Student: The target is the medium/long-chain acyl-CoA thioesterase YigI from Actinomycetes, with this sequence: MTAIPLSVGEEILAAQPFNDLIGARLTRFEPGEAVLELDIADRHRQQFGVVHGGVLSYLVDNTLTFACGTVLGAGIVTAGLTVSYLAAARDGVLRATATVTAHAGRRAVATVTVEEIAPDGTARTCAAGQGSAVATRA

The starting design is a 69-residue minibinder: DLEREAASYAYWLFSRRWEKGEKPTLGEFLMFFTEDDKDILEAFKKWVSTGTKEGFEALMNAIEKKYLN

Computed backbone of the complex, before any changes:
Amino acid sequence: MTAIPLSVGEEILAAQPFNDLIGARLTRFEPGEAVLELDIADRHRQQFGVVHGGVLSYLVDNTLTFACGTVLGAGIVTAGLTVSYLAAARDGVLRATATVTAHAGRRAVATVTVEEIAPDGTARTCAAGQGSAVATRA
Amino acid sequence: DLEREAASYAYWLFSRRWEKGEKPTLGEFLMFFTEDDKDILEAFKKWVSTGTKEGFEALMNAIEKKYLN
């Protein structure tokens, strides 16, 4: 039995119709860690032109779920989620990085940081969160 | 347990292939298993060659019995 390939994670993401709407890509899928990236587009913006908080929350949620999947397996659901919005995001790439901090039995907990990567490559944290996931089959 | 986690991803992938009427590739099999998983490999080959529900279920049961039970 080998480590789970990134290509399997990409297939799982491609199977999520909601991500067809948002447009995130999985760029890392390693034991205890996952990264989603999103090129900011106009459809992600709220009425004042910054990225909608819902997009940031989606990135926290889905990235934490992928990270937890590396230790729980497939067939998991988010069990809880807390997000703090730290700064407005406007342009460039959003990068969400989730790291599993603990797991036991059918549950795992992860933290997530979302950064705005400006076109010049500078990074700014725009959201942070914590959540948990649970395996849906024994 | 990395074996259990990897097997659960294989179980999901093969279930999705079956639901879509698609056959998995040998490359997809080898992402999760080796040729030393002989019972699982033989069940995989039978499903791919026959395309039957019985073949698919034999593979899924073999994976579950060895790794997920």

How does it sit on the target?

Tutor: Every structure and binding outcome here comes from computation, not measurement. The binder mainly uses its first helix. Its Tyr9 lies among the target's Ile4, Val8, Ile12, Phe29, Gly69, Gly73 and Ala74, and its Ser8 and Tyr9 make hydrogen bonds to the target's backbone. Binder Glu5 rests against target residues 71 to 73. Further along, binder Trp12, Leu13, Arg16 and Arg17 face the target helix bearing Glu11, Ile12 and Ala15. From the binder's second helix, Met31 and Phe32 reach the target's Pro5 and Val8.

Student: What happens on changing the binder's Ala6 to Val?

Tutor: Computed binding goes down, so the starting design remains the current lead. Ala6, in the first helix, rests against the target's Met1. With valine, the binder cannot be placed reliably. Valine is bulkier and less suited to helices than alanine, and either property might matter.

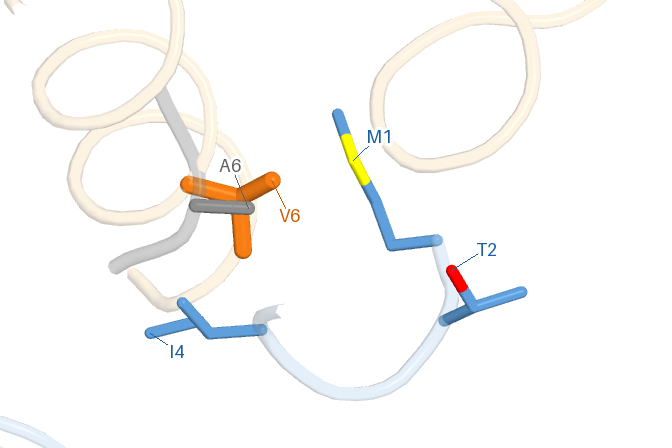
Ala6 to Val, with the old side chain gray, the new one orange, and target Met1, Thr2 and Ile4 blue. Here and below, any dashes link polar atoms that lie close in one sampled model; the text goes by what most predictions agree on, which may be fewer bonds.

Student: What about Trp12 to Phe?

Tutor: This candidate is expected to be a stronger binder and becomes the current lead. Both rings lie against the target's Glu11, Ile12 and Ala15, so the smaller one may simply fit better. Elsewhere, binder Tyr9 stops packing against target Gly69, and binder Glu28 is no longer near target Glu11, which may ease repulsion between the two negative charges.

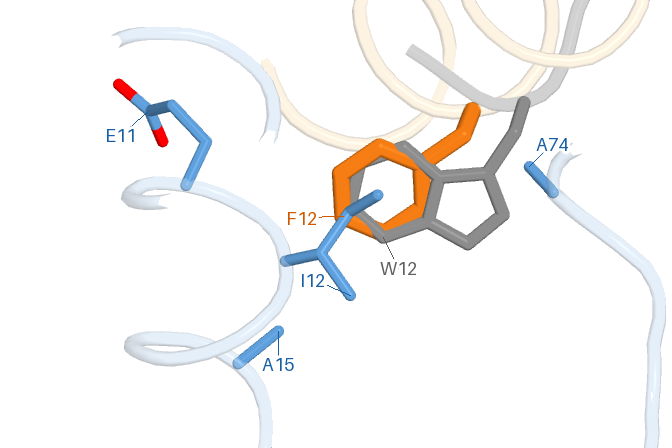
Trp12 to Phe, beside target Glu11, Ile12, Ala15 and Ala74.

Student: With Phe12 in place, how does Ala6 to Val fare?

Tutor: Computed binding goes down sharply, and alanine stays. Here it only grazes the target's Met1 and Ile4, while the valine candidate has no dependable pose. Such light contacts do not explain so large a loss.

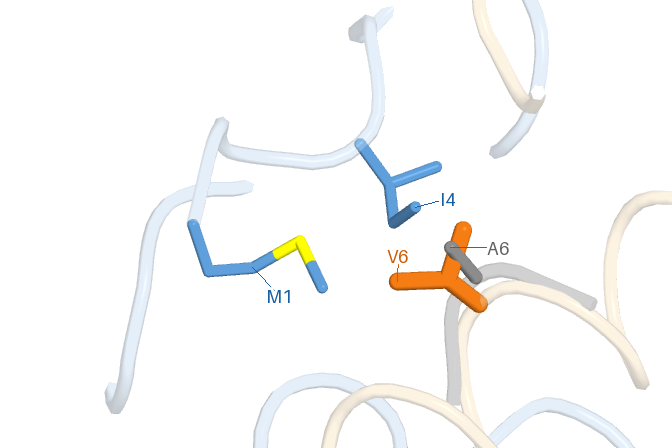
Ala6 to Val, overlaid on the earlier pose, near target Met1 and Ile4.

Student: And Tyr9 to Trp?

Tutor: That is expected to be a much weaker binder. Tyr9 sits in a largely hydrophobic pocket and forms a hydrogen bond to the backbone of target Gly69. No trustworthy placement emerges with tryptophan. Its double ring may be the wrong shape, and it lacks tyrosine's hydroxyl.

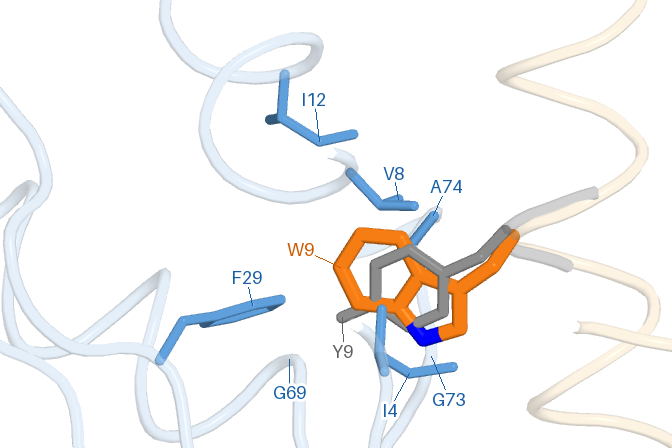
Tyr9 to Trp, among target Ile4, Val8, Ile12, Phe29 and Gly69.

Student: What does Tyr9 to Gln do?

Tutor: Computed binding goes down a long way. Glutamine can form hydrogen bonds, but it has no broad ring to lay against the target's Ile4, Val8, Ile12 and Phe29. That explanation is an inference, since this candidate's position on the target is uncertain.

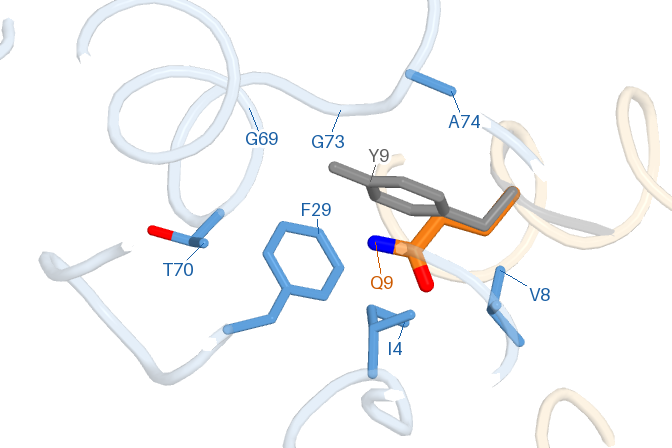
Tyr9 to Gln, overlaid on the earlier pose, with target Ile4, Val8, Phe29 and Gly69.

Student: How about Arg16 to Lys?

Tutor: This is expected to be a far weaker binder. In the current lead, Arg16 forms a salt bridge with target Glu11 and leans on Ala15. Lysine keeps the charge but yields no reliable complex, suggesting that arginine's reach or its flat, hydrogen-bonding guanidinium group matters too.

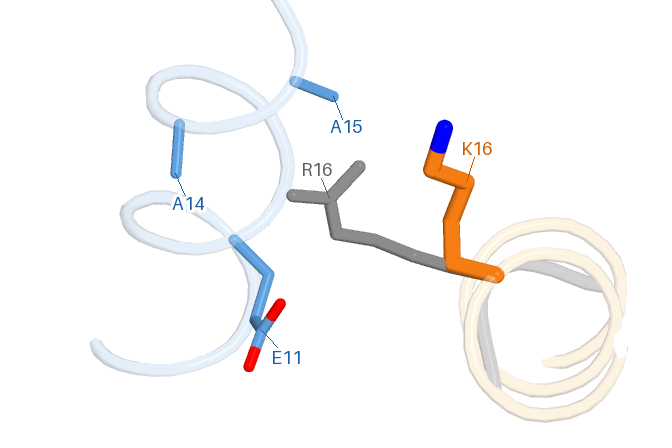
Arg16 to Lys, overlaid on the earlier pose, facing target Glu11, Ala14 and Ala15.

Student: And Ser8 to Glu?

Tutor: Computed binding goes down steeply, so the current lead still carries only the Phe12 change. Ser8 makes a hydrogen bond to the backbone of target Ala74, whereas glutamate leaves the docking unresolved. A long, charged side chain is probably hard to accommodate so close to the target's main chain.

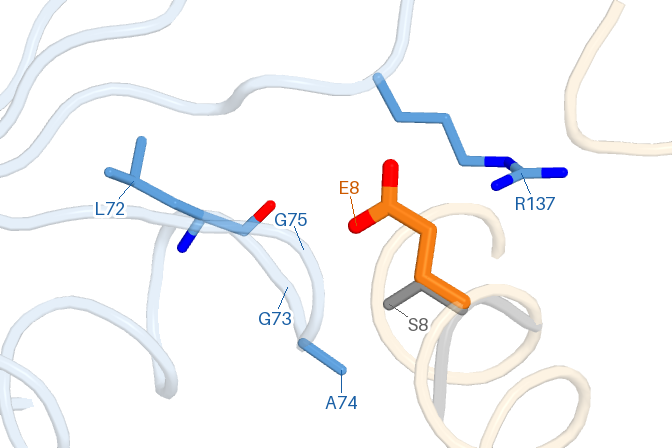
Ser8 to Glu, overlaid on the earlier pose, near target Gly73, Ala74 and Arg137.

Student: What comes of Glu5 to Phe?

Tutor: Computed binding goes up, and Phe5 joins Phe12 in the current lead. Glutamate lies against the target's Val71, Leu72 and Gly73 without a salt bridge. Phenylalanine keeps those neighbours and adds Ile4 and Thr70, so an uncharged side chain may suit this patch better. The gain comes although binder Tyr9 loses touch with target Val8, and binder Leu13 with target Glu11.

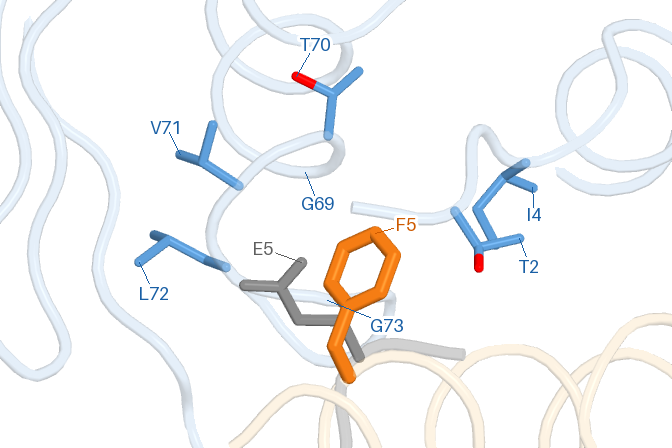
Glu5 to Phe, with target Ile4, Thr70, Val71, Leu72 and Gly73.

Student: On that background, what about Tyr9 to Leu?

Tutor: The candidate is expected to be a much weaker binder. Tyrosine still occupies its pocket and bonds to target Gly69, while leucine gives no convincing pose. Leucine is shorter and its side chain cannot form that bond, so hydrophobicity alone seems insufficient.

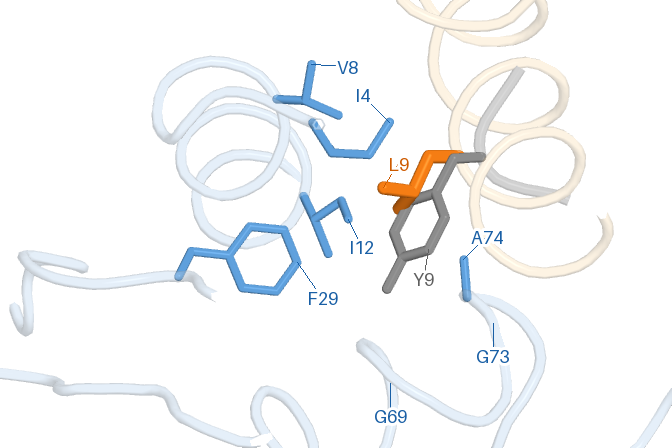
Tyr9 to Leu, among target Ile4, Ile12, Phe29, Gly69 and Ala74.

Student: What about Glu64 to Arg, in the binder's fourth helix?

Tutor: Computed binding is about the same, and the current lead keeps glutamate. Glu64 has a salt bridge with target Arg137, whereas arginine finds no lasting partner. Binder Arg4 also loses its hydrogen bond to the Arg137 backbone. These links to the target's tail apparently contribute little overall.

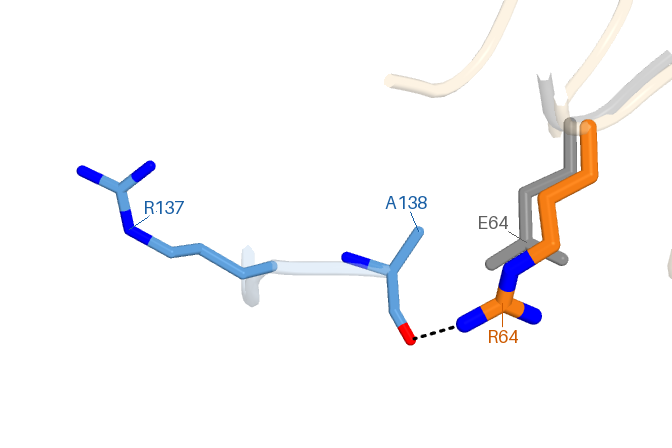
Glu64 to Arg, near target Arg137 and Ala138.

Student: How does Phe5 to Val turn out?

Tutor: It is expected to be a stronger binder, and Val5 is carried forward. Of the target residues that phenylalanine covers, valine touches only Gly73. However, binder Tyr9 regains its packing against target Val8 and Gly69, and binder Leu13 meets target Glu11 again, though binder Arg4 loses its bond to target Arg137. The compact side chain may let the rest of the helix settle better.

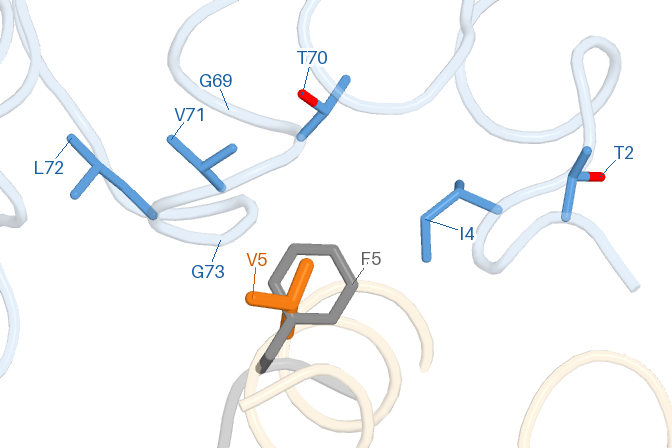
Phe5 to Val, with target Ile4 and Gly69 through Gly73.

Student: And Ala6 to Val, next to Val5?

Tutor: Computed binding goes down, so alanine is retained. Alanine just brushes target Ile4, while valine rests against target Met1, and the salt bridge from binder Glu64 to target Arg137 disappears. Valine loses on each background, which suggests that its branched shape is awkward at this position.

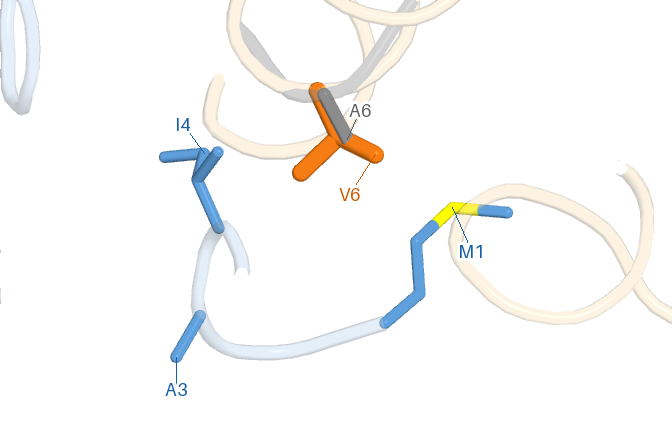
Ala6 to Val, beside target Met1, Ala3 and Ile4.

Student: What is the effect of Arg17 to Trp?

Tutor: That candidate is expected to be a weaker binder. Arginine's salt bridge with target Glu11 gives way to a hydrogen bond from neutral tryptophan. Glu11 also loses its salt bridge with binder Arg16 and its contact with binder Phe12, so the cost probably reflects disruption of the whole cluster.

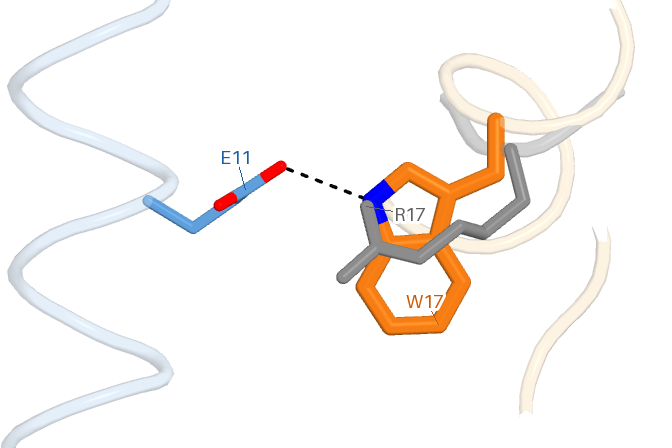
Arg17 to Trp, facing target Glu11.

Student: What about Val5 to Leu?

Tutor: Computed binding goes down sharply. Leucine touches target Thr70 instead of Gly73, and binder Tyr9 no longer packs against target Gly69. The helix may sit differently, but these shifts do not fully explain the drop. Since the larger phenylalanine improves on glutamate, shape seems to matter beyond size or hydrophobicity.

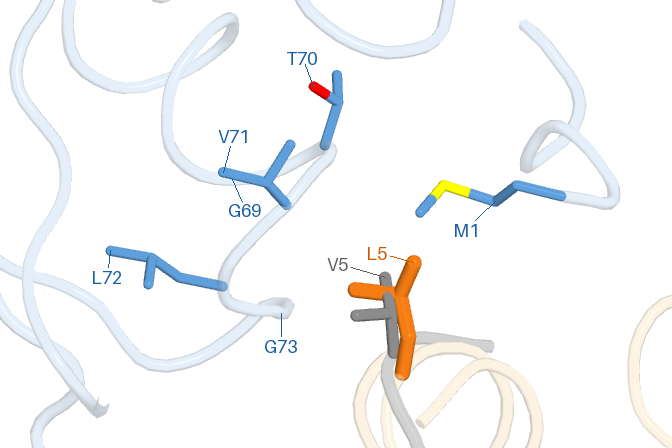
Val5 to Leu, near target Gly69, Thr70 and Gly73.

Student: And Tyr9 to Met?

Tutor: The result is expected to be a weaker binder. Flexible methionine keeps most of the pocket contacts but loses both the packing and the hydrogen bond at target Gly69. Binder Phe32 picks up target Ile4, while binder Val5 parts from target Gly73. Together with the other replacements, this suggests that the pocket favors tyrosine's combination of ring and hydroxyl.

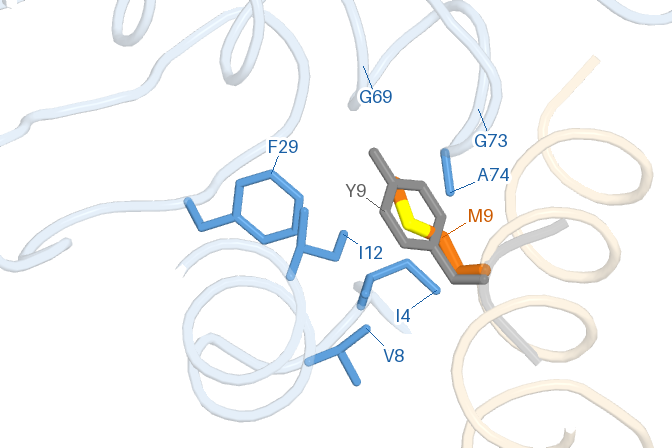
Tyr9 to Met, among target Ile4, Val8, Ile12, Phe29 and Gly69.

Student: What happens with Phe12 to Ala?

Tutor: Computed binding goes down. Phenylalanine covers the target's Glu11, Ile12 and Ala15, but alanine only skims Ile12 and Ala74. Although trimming tryptophan to phenylalanine helps, a lone methyl group probably leaves too much of this surface uncovered.

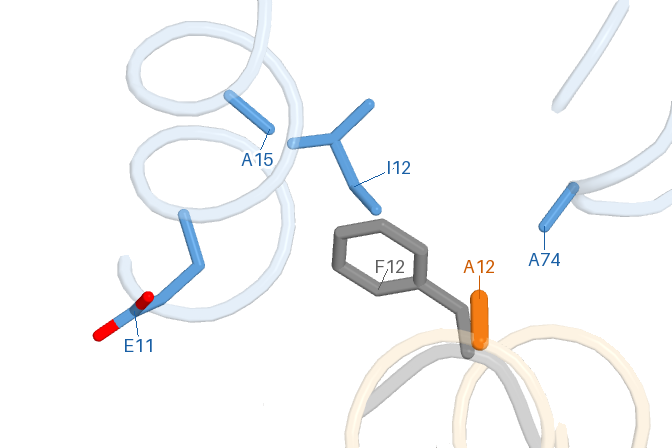
Phe12 to Ala, beside target Glu11, Ile12, Ala15 and Ala74.

Student: How about Arg17 to His?

Tutor: This one is expected to be a far weaker binder, and arginine stays. Arg17 pairs with target Glu11, while the histidine candidate cannot be positioned with confidence. Histidine is shorter and mostly uncharged at neutral pH, so it probably cannot sustain the salt bridge.

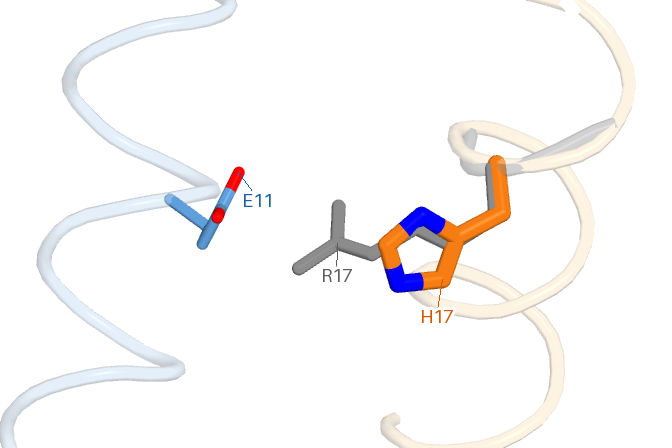
Arg17 to His, overlaid on the earlier pose, with target Glu11.

Student: And Gly27 to Glu, in the binder's second helix?

Tutor: Computed binding goes up, making this the current lead. Neither residue makes a persistent contact with the target, and binder Glu64 loses its salt bridge with target Arg137, so the contacts do not explain the gain. Replacing flexible glycine may steady the helix.

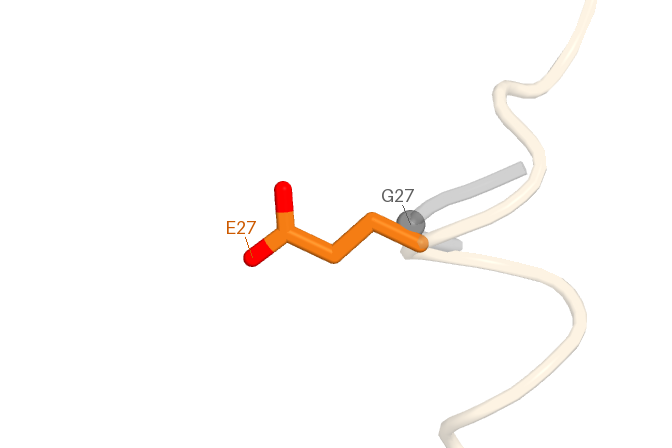
Gly27 to Glu, with no target residue close enough to be drawn.

Student: Which design comes out best overall?

Tutor: The one combining Glu5 to Val, Trp12 to Phe and Gly27 to Glu. It is expected to be a much stronger binder than the starting design, and its interface is predicted with confidence. Its sequence is: DLERVAASYAYFLFSRRWEKGEKPTLEEFLMFFTEDDKDILEAFKKWVSTGTKEGFEALMNAIEKKYLN

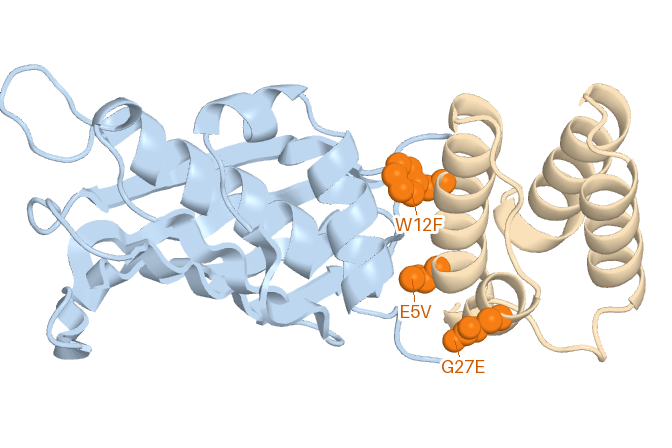
The final complex, with the target pale blue, the binder pale orange, and side chains that differ from the start as orange spheres.

Student: So what does this target want from a binder?

Tutor: The predictions favor a helix anchored by Tyr9, with its ring in the target's hydrophobic pocket and a hydrogen bond to the Gly69 backbone. Nearby, they favor compact binder residues: Val5 against target Gly73, Ser8 bonding to the backbone of target Ala74, and alanine at position 6. Binder position 12 does best with a single aromatic ring over the target's Glu11, Ile12 and Ala15. Binder Arg16 and Arg17 supply long, positive side chains that pair with Glu11, with Leu13 packed alongside. In the binder's second helix, Met31 and Phe32 add hydrophobic contacts whose importance is untested, and glutamate is preferred to glycine at position 27, away from the interface.

The predictions argue against replacing Tyr9 or either of those arginines, even with similar residues. They also disfavor leucine at binder position 5, valine at 6, glutamate at 8 and alanine at 12. Overall, they favor a close fit around the tyrosine pocket and the target's Glu11 over added bulk or links to the target's tail.